# Editing a minibinder against thioredoxin

The target is thioredoxin from Entomospira.

Target sequence: MVKHLTKETFQAAIDEDKLTMVDFWAEWCGPCRMLGPVLDDIAKTMSDKVSVCKVNTDLEQELAMRYNISSIPCVIYFRKGEALRASLGFKPKENFVKEIDELLGK

Starting binder: GNYENLSPEEIKELFKEYFKKGEAEKLKELLRDNPRVKREFLKMMGITEEQYEKYMAPYLPIVMKAYGVEGFENPRTRKELRETIRNLQ

This is the structural model for those sequences.
């Protein structure tokens, strides 16, 4: 349900017409581990609205540099290859639901 | 109850066991029922009662799973958790 992206699969995922949220994370990061269950829930309950992806910043350092990831967790929303918004730090589901609805509901 | 006479070190060991086992609801009940133990928990975590009630308690299962005993024992990871809670304000 949550897709783990590499430099080879990243571009195809963010080029989708469907809203895609990408979590930049690392194993050593406590707040990233807190966020995992939140994103799993979003991927399960909001699959009609958003695709949920993750990028391990230790494995994909070039991607992290490309998007100027200076703190983690960092969730960036994409649509048709365009970065639309960044959400920094651990947040509960309700915050992401609001962001998702805002990006979709115009 | 019987928790009011624990030393600070005994209280620390008690918190480590709850974090190790992930017994979030039991820890919340302990803190609710034992104000002195709660004050020790807040002091060790470096957060206020308001921060705990609003920004930690609702997410305690996630916190315990993410940090375990290490989150409670390690000053670096404890500071990280404290800042995460404060940023939710």
């Amino acid at each position: 349900m949550v897709k783990h992206l590499t430099k080879e699969t990243f571009q195809a995922a963010i080029d989708e017409d469907k809203l895609t949220m990408v979590d930049f994370w690392a194993e050593w990061c406590g707040p990233c581990r807190m966020l995992g269950p939140v994103l799993d829930d979003i991927a399960k309950t909001m699959s009609d609205k958003v695709s949920v992806c993750k990028v391990n910043t230790d494995l994909e350092q070039e991607l992290a540099m490309r998007y100027n990831i200076s703190s983690i967790p960092c969730v960036i929303y994409f649509r048709k290859g365009e970065a639309l918004r960044a959400s920094l730090g651990f947040k509960p589901k309700e915050n992401f639901v609001k962001e998702i609805d805002e990006l979709l509901g115009k | 109850g019987n928790y009011e006479n624990l030393s600070p070190e005994e209280i620390k060991e008690l918190f480590k066991e709850y974090f190790k086992k992930g017994e979030a609801e039991k820890l919340k009940e302990l803190l609710r029922d034992n104000p002195r133990v709660k004050r020790e928990f807040l002091k060790m975590m470096g957060i206020t009662e308001e921060q705990y009630e609003k920004y930690m308690a609702p997410y305690l299962p996630i916190v315990m799973k993410a940090y375990g005993v290490e989150g409670f024992e390690n000053p670096r990871t404890r500071k990280e958790l404290r800042e995460t809670i404060r940023n939710l304000q």

All structures and binding outcomes here are computed predictions, untested by experiment.

## Contacts on helices 4 and 6

Problem: Round 1 makes A66N/Y67Q in the starting binder, our first parent sequence. On helix 4, A66 touches target R33 and M34, with a backbone hydrogen bond to R33, while Y67 meets target G30 and M34. Are these edits likely to reinforce the interaction?

Solution: No, likely undermined, and badly. No reliable complex emerges. Asparagine may crowd alanine's spot, and glutamine lacks tyrosine's broad ring.

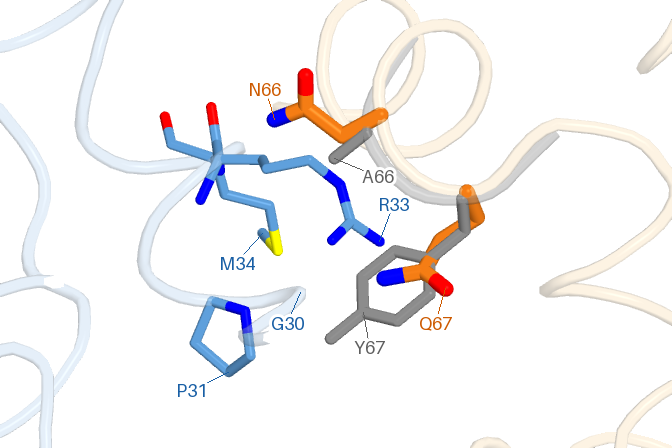
A66N/Y67Q overlaid on the parent's pose near target G30, R33 and M34, with old side chains gray, new ones orange and target residues blue. Each close-up shows one of several predicted models, with close polar atoms joined by dashes; some don't hold up in repeat predictions, and the text doesn't count them.

Problem: Round 2 tries V63I/E80H/L88W. V63 on helix 4 touches target M34. On helix 6, E80 hydrogen-bonds to target G30's backbone and touches P31, while L88 rests on target F90. Would binding get stronger?

Solution: No, it is predicted to weaken sharply, with no settled placement. Bulkier side chains may fit poorly here.

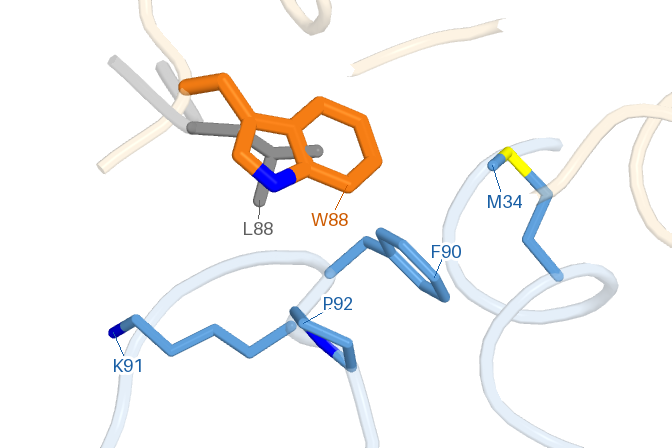
L88W on the parent's pose, near target F90, K91 and P92.

Problem: Round 3 brings I62A/E80D, shortening helix 4's I62 against target M34 and E80 against target G30 and P31. Does predicted binding get worse or better?

Solution: Much worse, most likely. The docking becomes uncertain, perhaps because the shorter side chains cannot reach their partners.

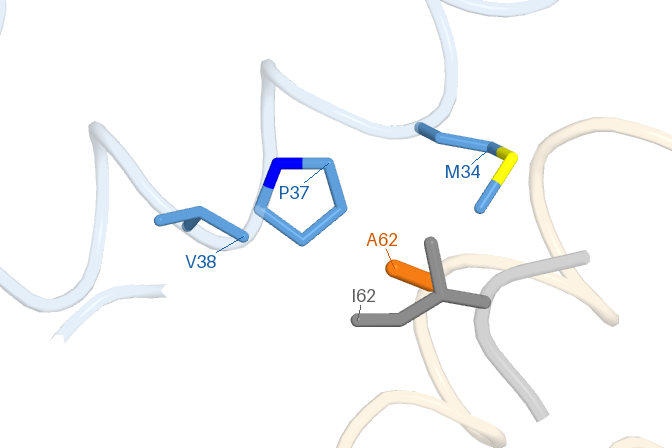
I62A beside target M34, P37 and V38.

Problem: Round 4 tests Y59Q/I62T/L81M. Helix 4's Y59 and I62 touch target P92 and M34 respectively, and helix 6's L81 grazes that methionine. Does this variant bind more tightly than the parent sequence?

Solution: No; predicted binding is far weaker, without a dependable pose. Glutamine and threonine may offer too little nonpolar surface.

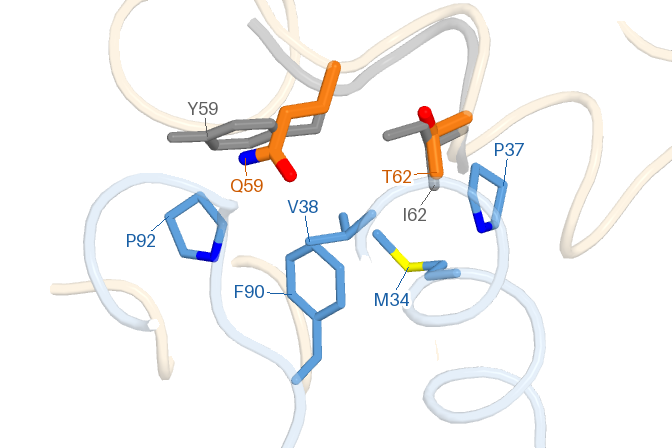
Y59Q/I62T with target M34, P37, F90 and P92.

Problem: Round 5 makes I62K/G71L/R76K. I62 lies against target M34, while G71 on helix 5 and R76 on helix 6 have no lasting target contact. Is the interaction likely to be reinforced?

Solution: No, likely undermined severely, with no clear bound arrangement. Placing a charge against methionine is a plausible cost.

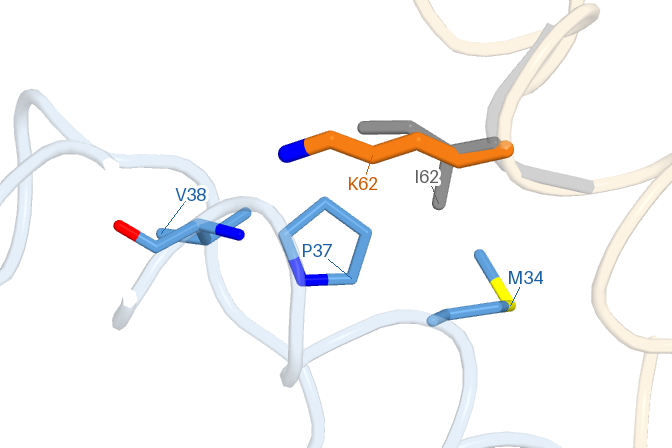
I62K on the parent's pose, beside target M34, P37 and V38.

Problem: Round 6 combines V63I/Y67A/E80D. V63 and Y67 share target M34, Y67 also meets G30, and E80 engages target G30 and P31. Would these edits strengthen binding?

Solution: No, modelled binding falls steeply and the pose is unresolved. Removing the tyrosine ring may leave a gap, though either other edit could contribute.

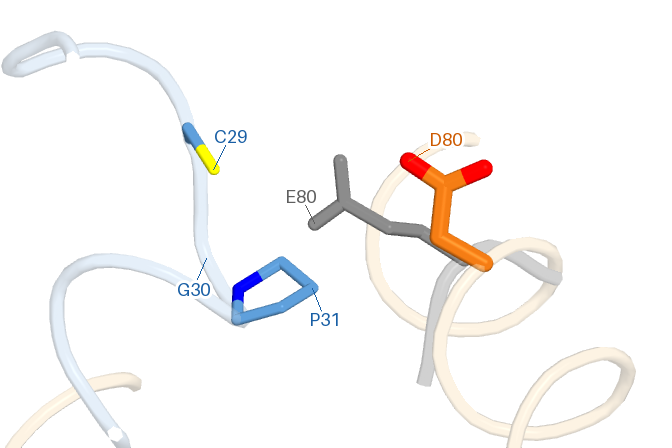
E80D on the parent's pose, near target C29, G30 and P31.

Problem: Round 7 introduces A66D/E80F. A66 sits against target R33 and M34, and E80 hydrogen-bonds to target G30. Is binding expected to get worse or better?

Solution: Far worse, most likely, with no convincing complex. Aspartate could in principle pair with target R33 but may not fit, and phenylalanine's side chain cannot replace the hydrogen bond.

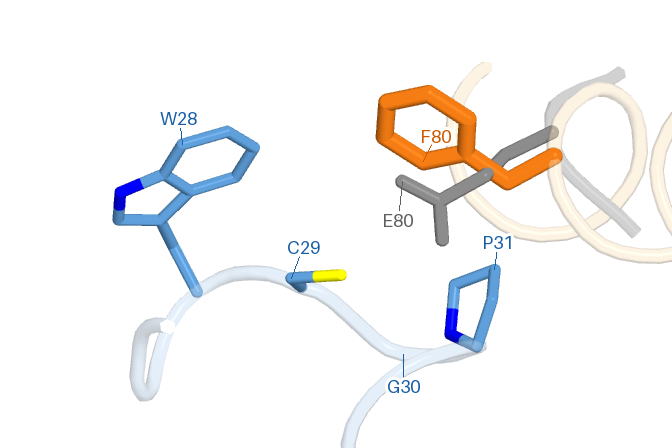
E80F beside target W28, G30 and P31.

Problem: Round 8 puts E80V/L81V/L88P into helix 6. E80 meets target G30 and P31, L81 brushes target M34, and L88 touches target F90. Does the variant bind more tightly than the parent sequence?

Solution: No; computed binding is much weaker, and no placement is trustworthy. Proline may disrupt the end of the helix, among other possible costs.

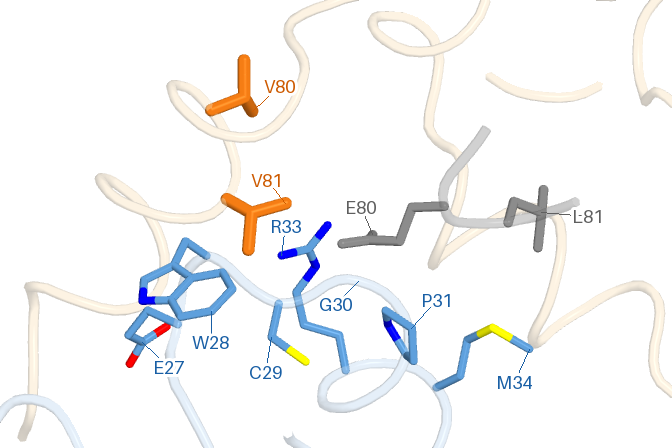
E80V/L81V on the parent's pose, near target G30, P31 and M34.

## Around the target's F90 loop

Problem: Round 9 pairs E80D/L88Y, changing E80 beside target G30 and P31, and L88 beside target F90. Is the interaction likely to be reinforced?

Solution: No, likely undermined by a wide margin. The binder finds no definite position. Aspartate may be too short, or tyrosine too bulky.

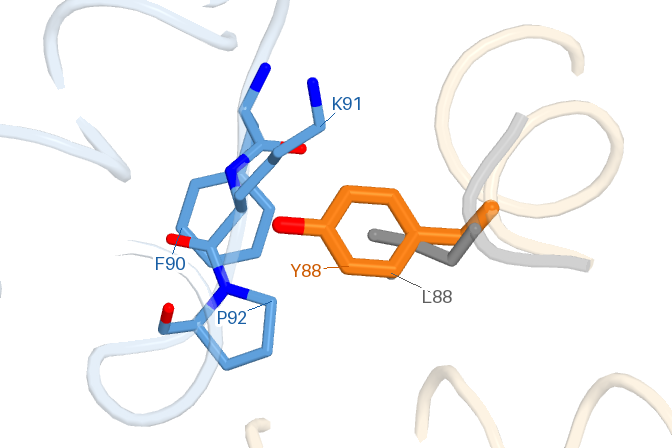
L88Y on the parent's pose, near target F90, K91 and P92.

Problem: Round 10 tries Y59F/E80R. Y59 leans on target P92, and E80 accepts a hydrogen bond from target G30's backbone. Would binding get stronger?

Solution: No, it is predicted to weaken greatly, leaving the contacts uncertain. Reversing a charge seems more disruptive than removing a hydroxyl, but neither edit is tested alone.

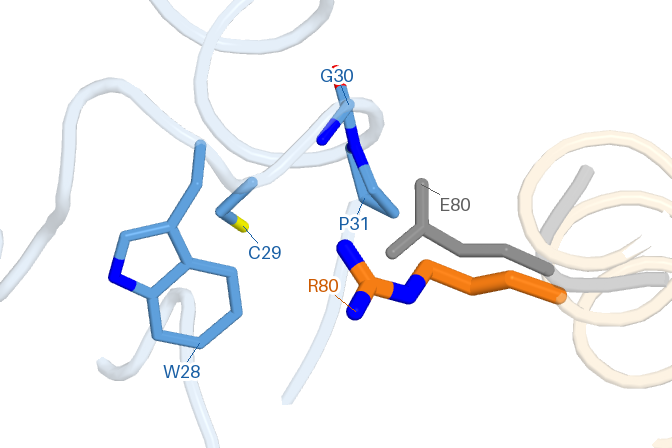
E80R on the parent's pose, near target W28, G30 and P31.

Problem: Round 11 makes N34E/Y59L/T84V. The binder's loop residue N34 has no persistent target contact, Y59 touches target P92, and helix 6's T84 meets target P31, M34 and F90. Does predicted binding get worse or better?

Solution: Far better, most likely, and this becomes the parent sequence. L59 now rests on target F90, V84 touches target P31 and F90, and binder E34 stays unengaged. E80 loses its hydrogen bond and its contact with target P31, and L88 leaves target F90. Valine replaces threonine's hydroxyl with a methyl, which plausibly suits these nonpolar neighbours, though the credit belongs to the set.

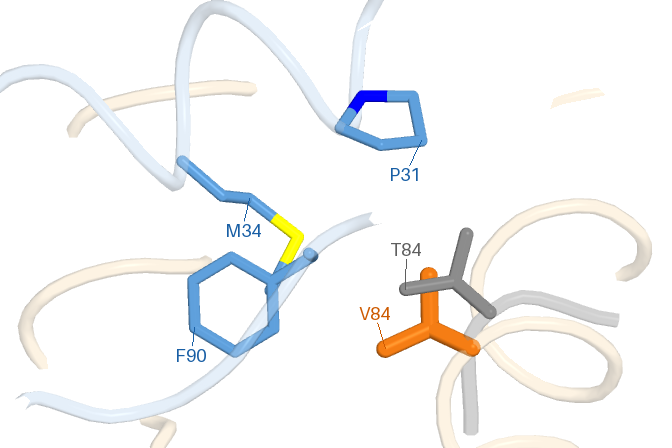
T84V among target P31, M34 and F90.

## Along the target's M34 helix

Problem: Round 12 applies I62R/Y67F. Both original residues touch target M34, and Y67 also meets target G30. Does the variant bind more tightly than the new parent sequence?

Solution: No; predicted binding is far weaker, with no credible docking. Arginine's charge may suit the methionine poorly, and the missing tyrosine hydroxyl could also matter.

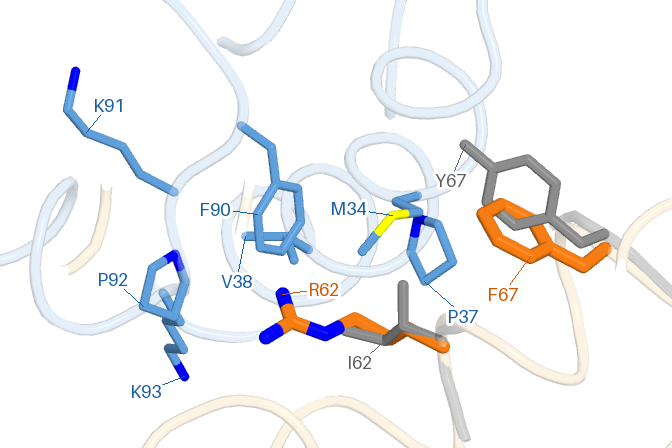
I62R/Y67F on the parent's pose, with target M34, P37, V38 and F90.

Problem: Round 13 tests L59Y/I62E/V84T. L59 touches target F90, I62 target M34, and V84 target P31 and F90. Is the interaction likely to be reinforced?

Solution: No, likely undermined heavily, and the bound geometry is unclear. Undoing two of round 11's edits and placing an acid against methionine could each contribute.

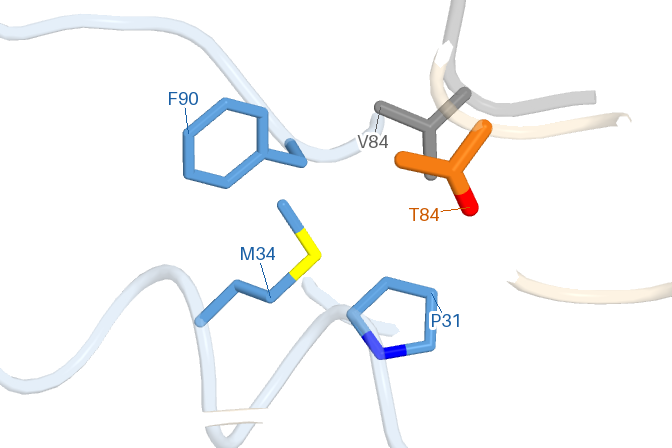
V84T on the parent's pose, among target P31, M34 and F90.

Problem: Round 14 brings I62F/G71L. I62 contacts target M34, while G71 has no regular partner on the target. Would binding get stronger?

Solution: Yes, it is predicted to strengthen, and both edits join the parent sequence. F62 spans target M34, P37 and V38, and E80 regains contact with target P31. L71 makes no lasting contact. The ring's wider reach over a nonpolar patch is the likely reason, although an indirect effect of L71 remains possible.

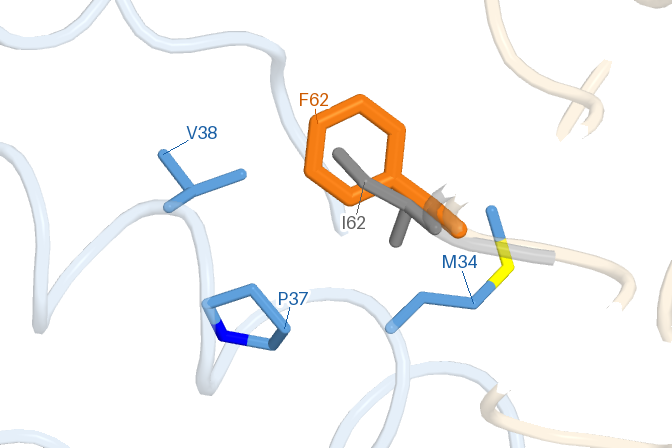
I62F beside target M34, P37 and V38.

Problem: Round 15 makes V63M/P75E. V63 sits against target M34, while P75 on helix 6 has no consistent target contact. Is binding expected to get worse or better?

Solution: Much worse, most likely. M63 still touches target M34 and E75 remains unengaged, so the contacts do not explain the drop.

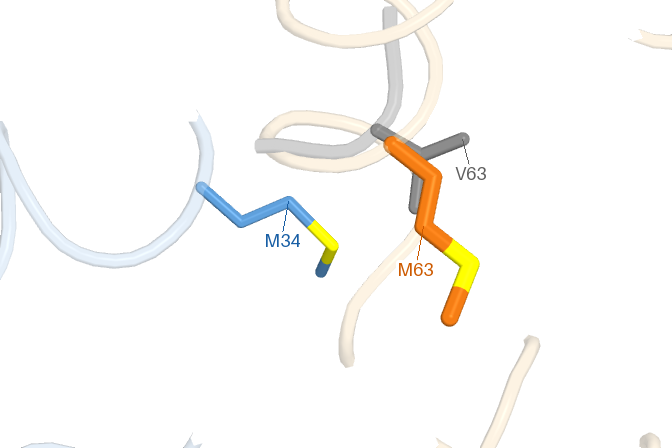
V63M beside target M34.

Problem: Round 16 tries L59A/F62D. L59 rests on target F90, and F62 covers target M34, P37 and V38. Does the variant bind more tightly than the parent sequence?

Solution: No; modelled binding is far weaker, and no reliable complex forms. Both edits remove nonpolar surface, and burying aspartate is probably costly.

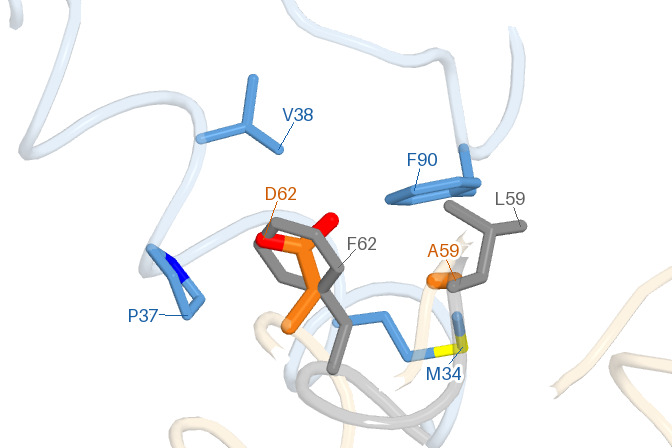
L59A/F62D with target M34, P37, V38 and F90.

Problem: Round 17 introduces L81Y/L88D. In this parent sequence, L81 lies against target M34, and L88 only skims target F90, K91 and P92. Is the interaction likely to be reinforced?

Solution: No, likely undermined substantially, with no settled pose. Tyrosine may crowd the methionine, and aspartate may be a poor neighbour for the target's phenylalanine.

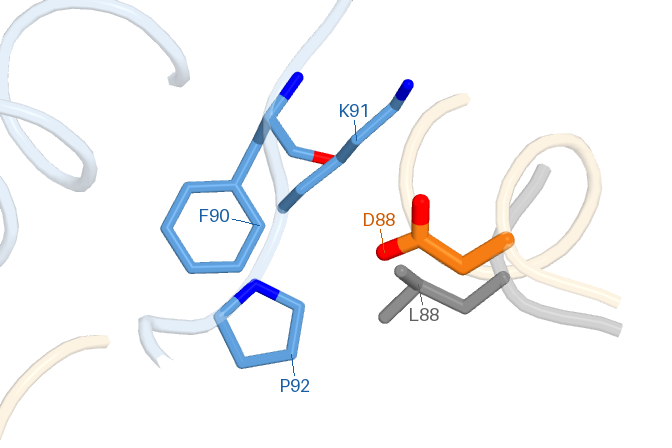
L88D on the parent's pose, near target F90, K91 and P92.

Problem: Round 18 pairs F62Y/L81V. F62 contacts target M34, P37 and V38, and L81 also touches that methionine. Would binding get stronger?

Solution: Yes, predicted binding strengthens, and both edits are kept. Y62 holds the same partners, while V81 loses steady contact. Binder K65 now meets target P37 and V84 reaches target M34, as E80 leaves target P31. The smaller valine may let the helices settle differently, or the new hydroxyl may help; the two effects cannot be separated.

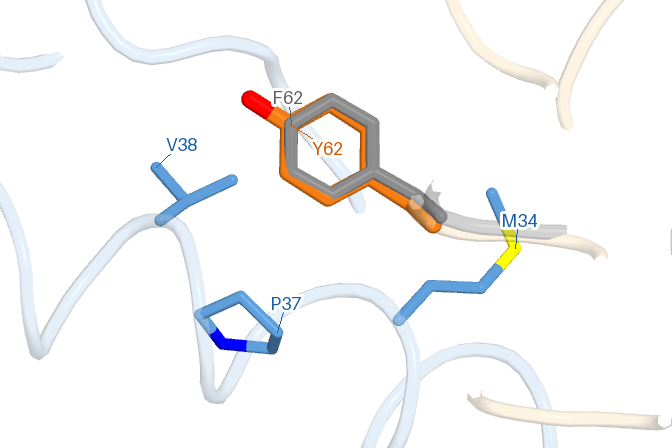
F62Y beside target M34, P37 and V38.

## What this target wants

The best design comes from round 18. It carries N34E/Y59L/I62Y/G71L/L81V/T84V and is predicted to bind far better than the starting binder.

Final sequence: GNYENLSPEEIKELFKEYFKKGEAEKLKELLRDEPRVKREFLKMMGITEEQYEKYMAPLLPYVMKAYGVELFENPRTRKEVREVIRNLQ

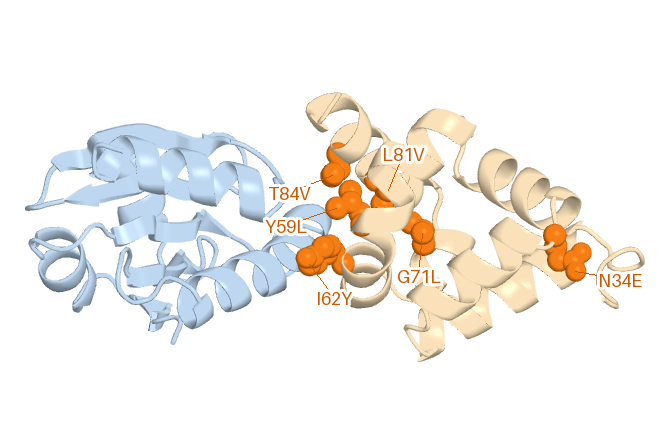
The whole final complex, with the target pale blue, the binder pale orange and side chains that differ from the start as orange spheres.

The predictions favor a largely nonpolar surface built around target M34. On binder helix 4, that means an aromatic ring at 62 reaching target P37 and V38, with V63, a small A66 and Y67 also meeting the methionine. A66 supplies a backbone hydrogen bond to target R33, and K65 rests on target P37. Leucine at binder position 59 and valine at 84 cover target F90, with the valine also touching target P31 and M34.

The predictions disfavor variants with small or charged residues at 62, asparagine or aspartate at 66, larger residues at 63, or replacements for Y67. Variants that change E80 or L88 also fare badly, even though neither residue is a main contact in the final complex. Since every round combines edits, these preferences are inferences from the pattern as a whole.